# Fitting an antibody to a charged site on a Nudix hydrolase domain

The site on this Nudix hydrolase domain-containing protein posed a mixed chemical problem. Leucine, valine and phenylalanine side chains lay among glutamates and arginines, so an antibody had to cover nonpolar surface while leaving the charged groups either solvated or paired. All structures and binding changes described here were computed, and none was measured at the bench.

Target sequence: MVKRFALGWVLSSVPQDDDPQAWIMVRNSQRGWELPGGWVEDGERPEEAALRELFEETGLLGRATHVHSDFFENGDLVRIVVGDEPSPIGWESSDHAIVEVGWCLEIPELQDWEESEIQRAIDHDWSVSEPLSSSS

Starting antibody Fv: VH: EVQLVESGGGLVQPGGSLRLSCATSGYTSSVVIIHWMRQAPGKGLEWVAGIFPANETPSHNQRFMDRFTISVDKSTSTAYMQMNSLRAEDTAVYYCARTVLYYGEDEVKDIGVWGQGTLVTVSS VL: DIQMTQSPSSLSASVGDRVTITCRASQDIGDFLNWYQQKPGKAPKLLIYYADDLLSGVPSRFSGSGSGTDYTLTISSLQPEDFATYYCQQNKNLSTTFGQGTKVEIK

Structure prediction before any mutation:
């Protein structure tokens, strides 16, 4: 089968007073800033891959709420909420491929990704995406 | 059905060591977290350690310093806790438990599953 | 560490009573909160996850509510099998923590 990837659109469940919703990005040592995520392994669902990669790359534990299949060529976008409050201070990853993790309010300077790809995620209407579990 | 079976408890002298095992059966998801919890007689629940098996990242309750170490063998779906320098106040039932961060219909019954516990008694 | 303060430590109630147990976190935990029931000699049993999501097979008389730092477990009409000790647990971090427990006793 063609190998697929899953990326996380990671938001905080902690209410913010106002202003744009922050999301998580990771700075890959080779590719620059990107959404957290990676390859979907055999026997793994895209939401599982996104959650696993989120923890490996950022140390954050999250809950997946929606999957938008084929948001990217050969890739899915997974909406994830974490219980952490957004902060302007980034941190280091235990994943050697990731040199920095941070909350973003605006698109940072990218390398391999195009701004339009991130902007599309910012603008995405999650009500058209597949919800994960009727009990969430 | 996911089951967790603890083993390795027993009677040990103060200063001694034990290795607890937690064998899982059935489903092992990449978003599983395995914990060791304990409950001293007549006391509440206390978290001891946890591990994310996918990348083997552990976290330990600093209250126990480095006396207790969690690990996992992914090939056998078994988590371990090495317990060293045991003290009388470590006497408790030790539970392993699993949690998941993702809730699909097939995983609902597997959320927050605990074993039946293994008794560790530390006395001279 | 995120401390969880549970209240009350014990209560006495009769069958049919409405029971409310509260749990306060030392910081915002973003609804990453579970409720467990434990009977003597048994392992804890999960009732509610993510603050208000009822686990399949748990009776609908159990409900969770709250947000931020303040969370509540409610039993709308207490049944004989509900006499037990209840614990809240934050699972925002890998380093999870529990409240000290609330023992619900027959009056």
């Amino acid at each position: 089968m063609v190998k697929r990837f899953a990326l996380g659109w990671v938001l905080s469940s902690v209410p913010q007073d106002d202003d744009p919703q922050a999301w998580i990005m990771v700075r890959n040592s080779q590719r620059g800033w990107e959404l957290p995520g990676g390859w979907v392994e055999d026997g793994e669902r895209p939401e599982e891959a996104a959650l696993r990669e989120l923890f490996e790359e950022t140390g954050l534990l999250g809950r997946a709420t929606h999957v938008h299949s084929d948001f990217f060529e050969n890739g899915d976008l997974v909406r994830i909420v974490v219980g952490d409050e957004p902060s302007p201070i980034g941190w280091e990853s235990s994943d050697h491929a990731i040199v920095e993790v941070g909350w973003c309010l605006e698109i940072p300077e990218l390398q391999d990704w195009e701004e339009s790809e991130i902007q599309r995620a910012i603008d995405h209407d999650w009500s058209v995406s597949e919800p994960l579990s009727s009990s969430s | 059905e996911v089951q967790l079976v603890e083993s390795g408890g027993g009677l040990v002298q103060p200063g001694g060591s034990l290795r607890l095992s937690c064998a899982t059966s059935g489903y092992t998801s990449s978003v599983v977290i395995i914990h060791w919890m304990r409950q001293a007689p007549g006391k509440g629940l206390e978290w001891v350690a946890g591990i994310f098996p996918a990348n083997e990242t552990p976290s330990h309750n600093q209250r126990f310093m480095d006396r207790f170490t969690i690990s996992v063998d992914k090939s056998t779906s078994t988590a371990y806790m090495q317990m060293n320098s045991l003290r009388a106040e470590d006497t408790a039932v030790y539970y392993c438990a699993r949690t998941v961060l993702y809730y699909g219909e097939d995983e609902v019954k597997d959320i927050g599953v605990w074993g039946q516990g293994t008794l560790v008694t530390v006395s001279s | 560490d995120i401390q969880m303060t549970q209240s009350p430590s014990s209560l006495s109630a009769s069958v049919g009573d409405r029971v409310t147990i509260t749990c306060r976190a030392s910081q915002d935990i973003g609804d990453f909160l579970n409720w467990y029931q434990q009977k003597p000699g048994k392992a804890p049993k999960l009732l509610i996850y993510y603050a208000d999501d009822l686990l399949s097979g748990v009776p609908s008389r159990f409900s969770g509510s709250g947000s931020g730092t303040d969370y509540t477990l409610t039993i709308s009409s207490l049944q004989p099998e509900d006499f037990a000790t209840y614990y809240c647990q934050q699972n925002k971090n890998l380093s999870t923590t529990f409240g000290q427990g609330t023992k619900v006793e027959i009056k």

Numbering runs sequentially along each chain and follows no antibody convention. Each step was made on the best design up to that point, called the parent.

## 1. Light-chain L94→A

Light-chain L94, in CDR-L3, only grazed target F55 and L61. When L94→A was introduced, predicted binding weakened sharply, and the starting design remained the parent. The variant could not be placed reliably on the target. The leucine may have sealed the edge of a hydrophobic patch or supported its own loop, since such slight contacts hardly explain the loss.

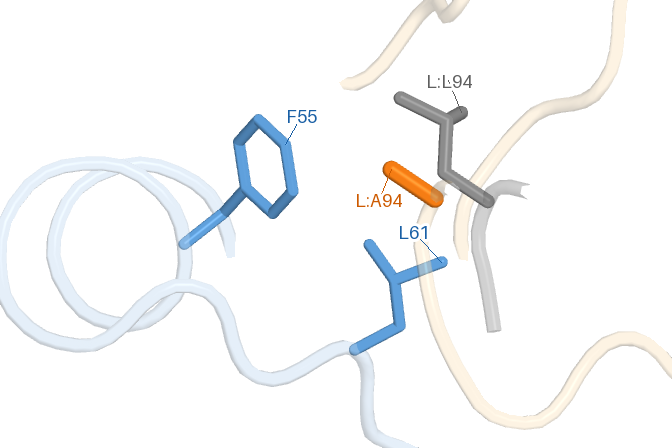
Light-chain L94→A beside target F55 and L61, with the old side chain gray, the new one orange and target residues blue. These views use one predicted model apiece and draw its polar contacts as dashes; the text follows the consensus of the predictions, so the two can differ.

## 2. Heavy-chain Y103→A

Heavy-chain Y103, in CDR-H3, lay against target R63. What Y103→A produced was much tighter predicted binding, and this variant became the parent. The alanine made no lasting contact, and light-chain F32 also lost touch with target R63. Lost contacts do not explain a gain, but the bulky ring may have hindered the seating of the surrounding loops.

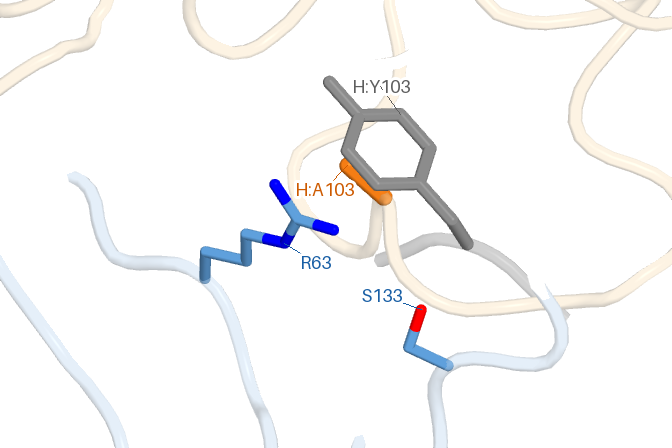
Heavy-chain Y103→A with target R63 and S133.

## 3. Heavy-chain D106→G and light-chain G30→S

Heavy-chain D106, in CDR-H3, had no regular partner on the target, while light-chain G30, in CDR-L1, formed a backbone hydrogen bond to target S13. The computed outcome of the pair was a large loss of binding, and neither edit was kept. No dependable binding mode emerged. Glycine allows backbone angles that other residues resist, so removing one could have strained CDR-L1, and adding one could have loosened CDR-H3.

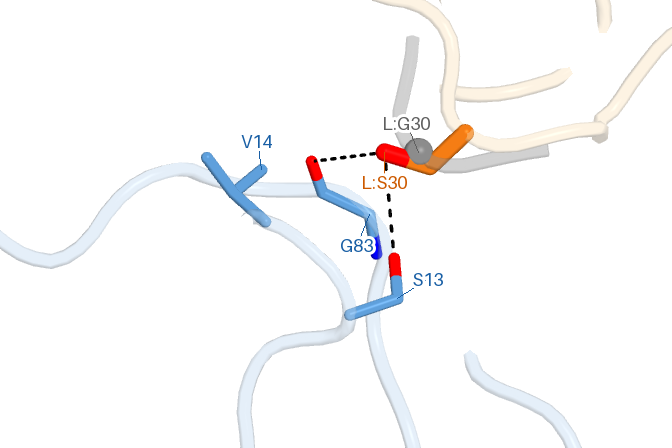
Light-chain G30→S with target S13, V14 and G83.

## 4. Light-chain F32→R and Y50→F

Light-chain F32, in CDR-L1, covered target G62, V82 and G83, and light-chain Y50, in CDR-L2, rested against target R63. Modelled with the target, the double variant seemed a far weaker binder and was dropped. Its position was too uncertain to read contacts from. Arginine would plausibly suit an uncharged patch beside target R63 poorly, though the missing tyrosine hydroxyl may also have mattered.

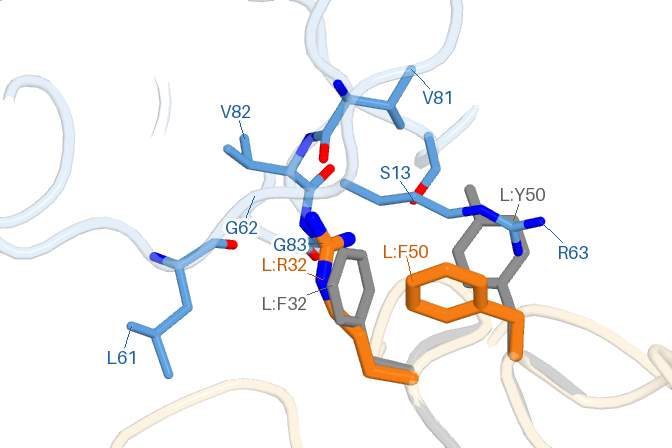
Light-chain F32→R and Y50→F, laid onto the parent's pose, with target S13, L61, G62, R63, V81, V82 and G83.

## 5. Light-chain F32→L and L94→H

These edits replaced the light-chain ring over target G62, V82 and G83 and the leucine at the fringe of target F55 and L61. With both introduced, expected binding fell steeply, and the parent stood. The complex had no well-defined arrangement. Leucine is nonpolar but lacks a flat face, and histidine brings polarity to a greasy spot, so either could have been responsible.

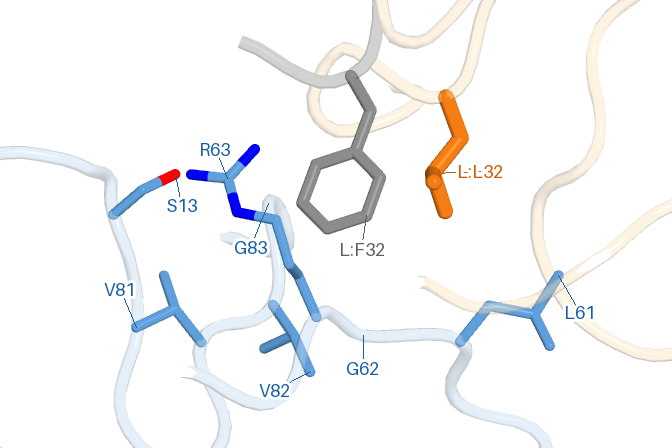
Light-chain F32→L with target S13, L61, G62, R63, V81, V82 and G83.

## 6. Heavy-chain F52→S

Heavy-chain F52, in CDR-H2, pressed against target R52 and F55. F52→S produced much weaker modelled binding and was discarded. The serine still reached target F55, but heavy-chain I33 parted from target L61, and heavy-chain T57 from target F55. The ring probably both filled space along the target helix and kept its neighbours seated.

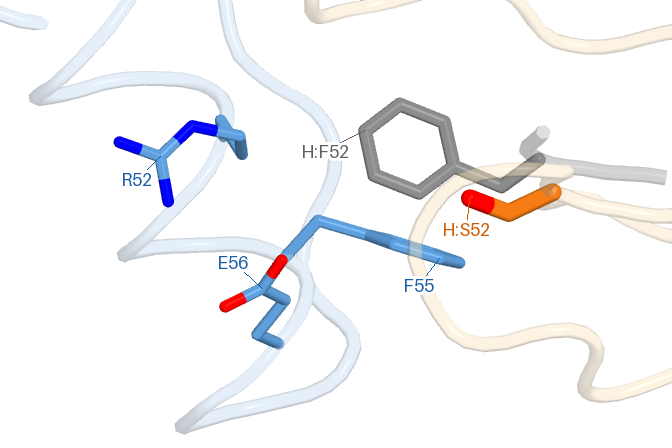
Heavy-chain F52→S with target R52, F55 and E56.

## 7. Light-chain I29→L

Light-chain I29, in CDR-L1, just brushed target G83. The predicted outcome of I29→L was essentially no change in binding, so the parent was retained. Leucine made the same glancing contact, as might be expected of an isomer. The salt bridge from light-chain K92 to target D84 disappeared, suggesting that it contributed little.

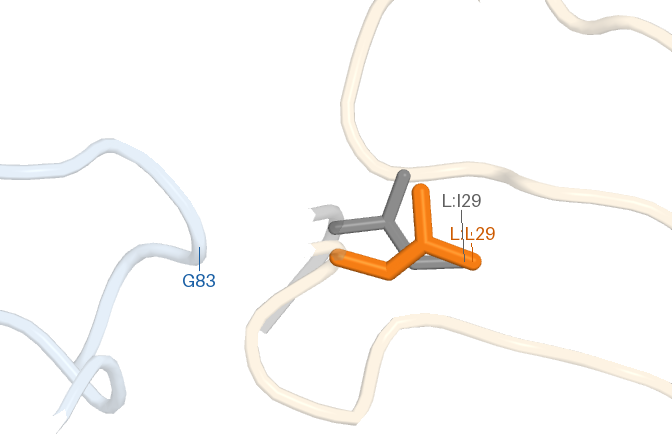
Light-chain I29→L with target G83.

## 8. Heavy-chain Y102→S and light-chain N93→F

In this parent, heavy-chain Y102 of CDR-H3 skimmed target L51, A64 and L132, and light-chain N93 of CDR-L3 lay just within reach of target L61. The modelled variant appeared to bind far more weakly and was set aside. It found no convincing placement. Removing one ring may have left a gap, or adding the other may have crowded CDR-L3.

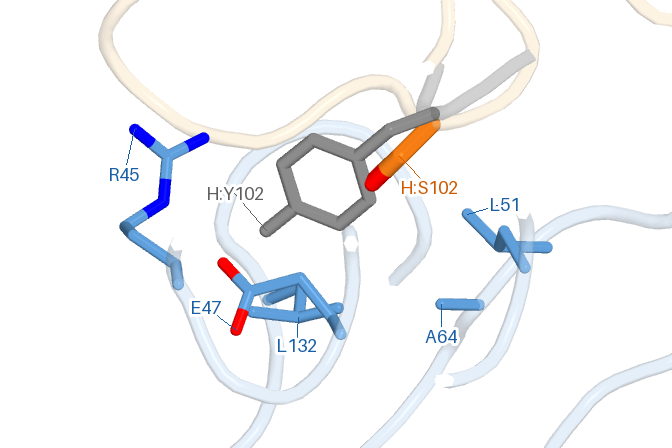
Heavy-chain Y102→S with target R45, E47, L51, A64 and L132.

## 9. Heavy-chain A54→S and G104→P

Heavy-chain A54, in CDR-H2, sat against target R52, and heavy-chain G104, in CDR-H3, had a marginal contact with target L132. When both edits were introduced, predicted binding improved, giving a new parent.

The serine stayed against target R52 and added a hydrogen bond to target E56, while the proline met target R45. Heavy-chain V31 also reached target R52, and heavy-chain Y102 formed a hydrogen bond to target E47. A small hydroxyl suits a neighbouring carboxylate, and proline may have steadied CDR-H3, but their contributions could not be separated.

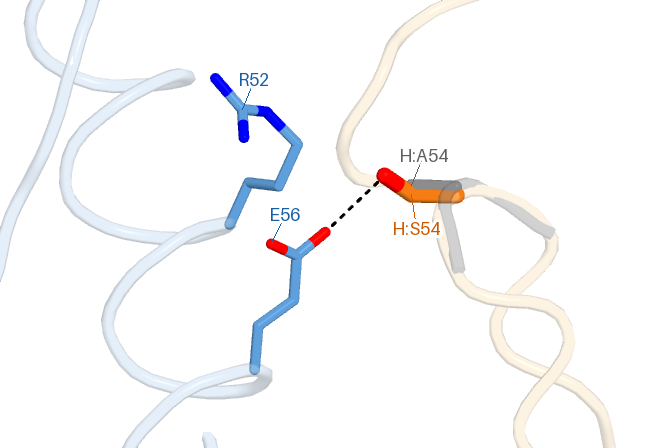
Heavy-chain A54→S with target R52 and E56.

## 10. Heavy-chain I34→M and A103→P

Neither heavy-chain I34, in CDR-H1, nor heavy-chain A103 touched the target consistently. What the pair produced was far weaker computed binding, and it was not carried forward. The new side chains also stayed clear of the target. Heavy-chain F52 gained contact with target L61, but heavy-chain S30 and P104 lost their packing against target E44 and R45, respectively, and the hydrogen bond from heavy-chain Y102 to target E47 broke. This suggested an indirect effect through loop shape.

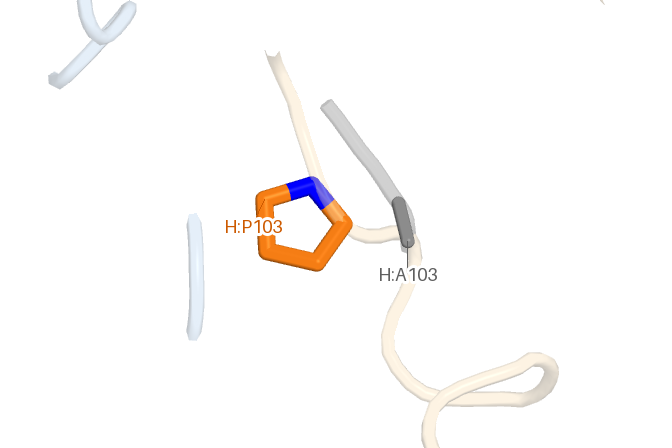
Heavy-chain A103→P, with no target residue near enough to draw.

## 11. Heavy-chain A103→P

Here A103→P was made alone, replacing a heavy-chain alanine with no persistent target contact. The outcome for predicted binding was a large loss, and the alanine stayed. Proline reached target S133 and heavy-chain S29 gained a hydrogen bond to target E48. However, heavy-chain Y102 again lost its bond to target E47, and heavy-chain E107 lost a salt bridge to target R45. Proline thus sufficed to do harm, probably by restricting the backbone where alanine let it settle.

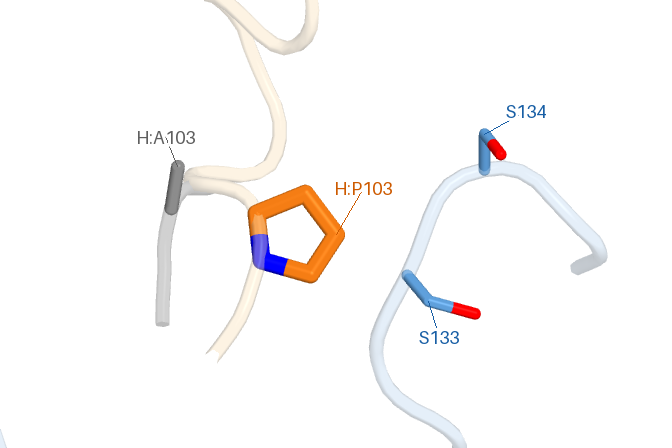
Heavy-chain A103→P with target S133 and S134.

## 12. Heavy-chain T99→M

Heavy-chain T99, at the start of CDR-H3, had no stable contact with the target. In the modelled complex, the T99→M variant seemed about the same as a binder, and the parent was kept. Methionine found no partner either. The salt bridge between heavy-chain E107 and target R45 was lost at no evident cost, making it an unlikely explanation for the previous result.

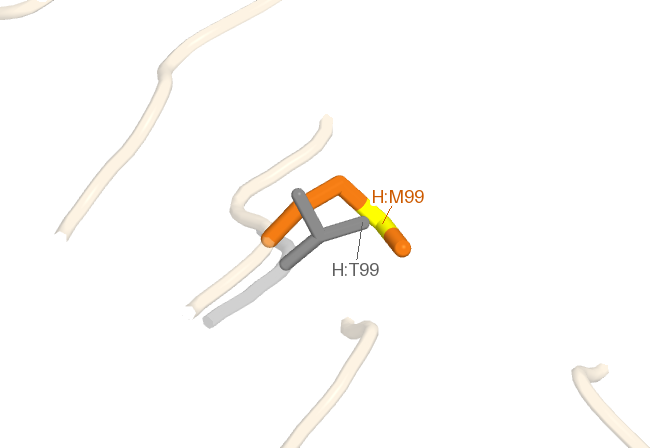
Heavy-chain T99→M, with no target residue close enough to show.

## 13. Light-chain F32→N

In the current parent, light-chain F32 spanned target G62, R63, V82 and G83. Once F32→N was introduced, predicted binding dropped severely, and the edit was rejected. The antibody no longer had a clear orientation on the target. Glycines leave backbone exposed for a flat ring to lie on, which could explain why asparagine fared badly, as had the variants carrying arginine or leucine here.

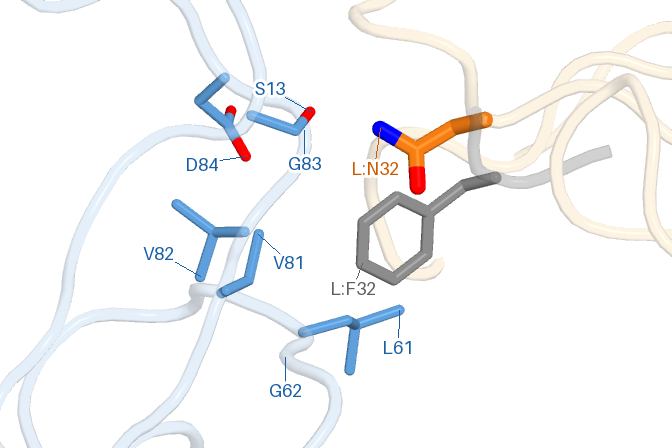
Light-chain F32→N with target S13, L61, G62, V81, V82, G83 and D84.

## 14. Heavy-chain E105→Y and V108→I, and light-chain G30→R

Heavy-chain E105 and V108, both in CDR-H3, made no sustained contact, whereas light-chain G30 held its backbone hydrogen bond to target S13. Together the edits produced much weaker expected binding, and none was retained. No trustworthy complex was obtained. As in step 3, losing the light-chain glycine was a plausible cause, though the larger CDR-H3 side chains could not be excluded.

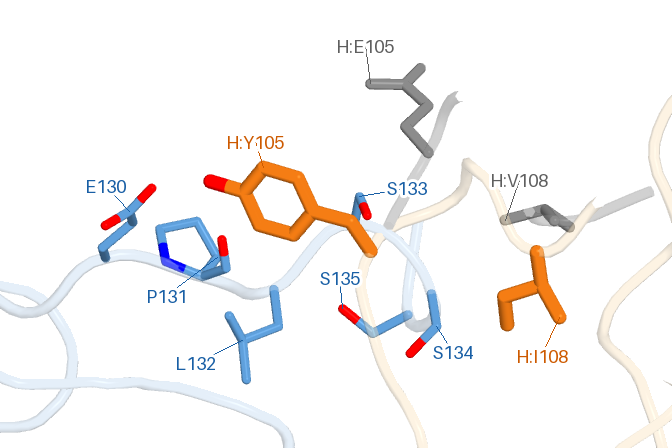
Heavy-chain E105→Y and V108→I, laid onto the parent's pose, with target E130, P131, L132, S133, S134 and S135.

## 15. Heavy-chain I33→P and Y102→R, and light-chain G30→D

Heavy-chain I33, in CDR-H1, contacted target L61. Heavy-chain Y102 lay against target E47, E48 and L132 and hydrogen-bonded to the first of these, and the backbone of light-chain G30 bonded to target S13. The computed outcome was a heavy loss of binding, leaving the parent in place. The new contacts could not be assigned with confidence. Every edit altered an interface residue, so none could be singled out, but offering arginine to the nearby glutamates did not rescue the combination.

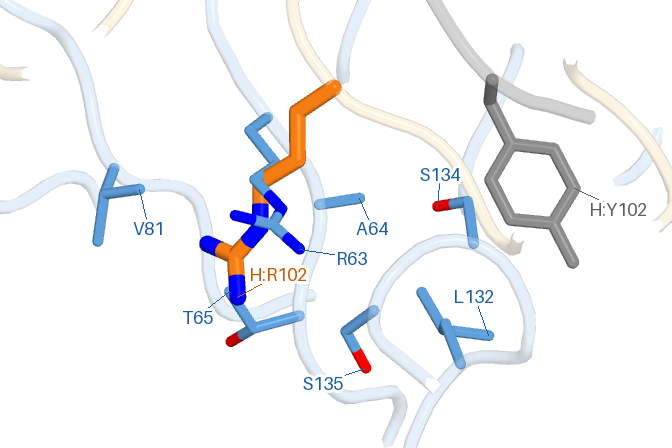
Heavy-chain Y102→R, laid onto the parent's pose, with target R63, A64, T65, V81, L132, S134 and S135.

## 16. Heavy-chain P53→V and E105→P, and light-chain N93→S

Heavy-chain P53, in CDR-H2, and heavy-chain E105 had no consistent target partners, and light-chain N93 grazed target L61. Modelled in complex, this variant seemed a stronger binder, and it became the parent.

The new residues touched the target no more than the old ones had. Instead, heavy-chain F52 gained packing with target L61, heavy-chain Y102 with target R45, and light-chain L94 with target F55. The salt bridges from heavy-chain E107 to target R45 and from light-chain K92 to target D84 were lost. The edits probably adjusted the loops so that existing side chains fitted more closely, though no single edit could be credited.

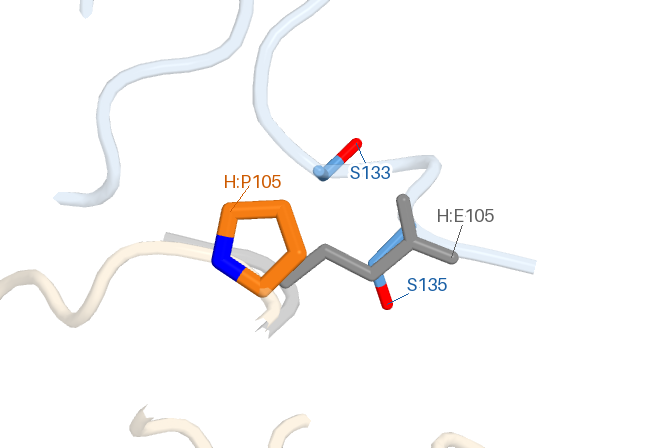
Heavy-chain E105→P with target S133 and S135.

## The resulting design and what the target wants

The best design came from step 16 and was predicted to bind far better than the start. It carried heavy-chain P53→V, A54→S, Y103→A, G104→P and E105→P, together with light-chain N93→S, and its interface was modelled with confidence.

Final sequence: VH: EVQLVESGGGLVQPGGSLRLSCATSGYTSSVVIIHWMRQAPGKGLEWVAGIFVSNETPSHNQRFMDRFTISVDKSTSTAYMQMNSLRAEDTAVYYCARTVLYAPPDEVKDIGVWGQGTLVTVSS VL: DIQMTQSPSSLSASVGDRVTITCRASQDIGDFLNWYQQKPGKAPKLLIYYADDLLSGVPSRFSGSGSGTDYTLTISSLQPEDFATYYCQQNKSLSTTFGQGTKVEIK

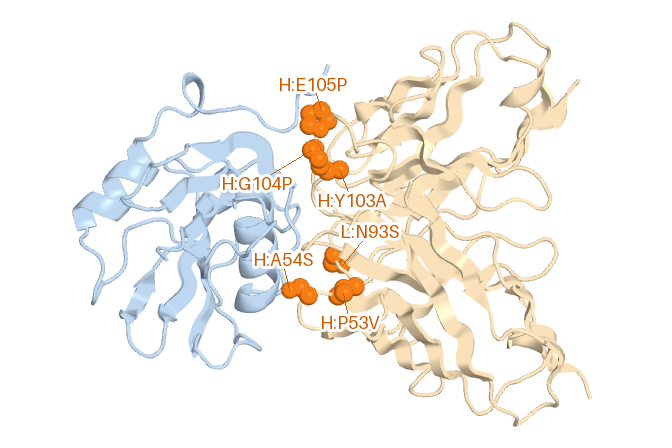
The whole final complex, with the target pale blue, the binder pale orange and side chains that differ from the start as orange spheres.

The predictions favored an interface built on aromatic and nonpolar side chains. Single edits gave the clearest support to heavy-chain F52 against target R52, F55 and L61, to light-chain F32 across the patch around target G62 and G83, and to light-chain L94 beside target F55. Heavy-chain Y102 and light-chain G30 also looked worth keeping, although they were only changed alongside other residues.

Around these, the predictions favored a small residue, alanine, at heavy-chain 103. They also favored a hydroxyl at heavy-chain 54 facing target E56 and prolines at heavy-chain 104 and 105, each as part of a combined edit. The salt bridges to target R45 and D84 appeared dispensable. The changes to avoid, by these predictions, were replacing either phenylalanine with a small polar residue, trimming light-chain L94 to alanine, and placing tyrosine or proline at heavy-chain 103.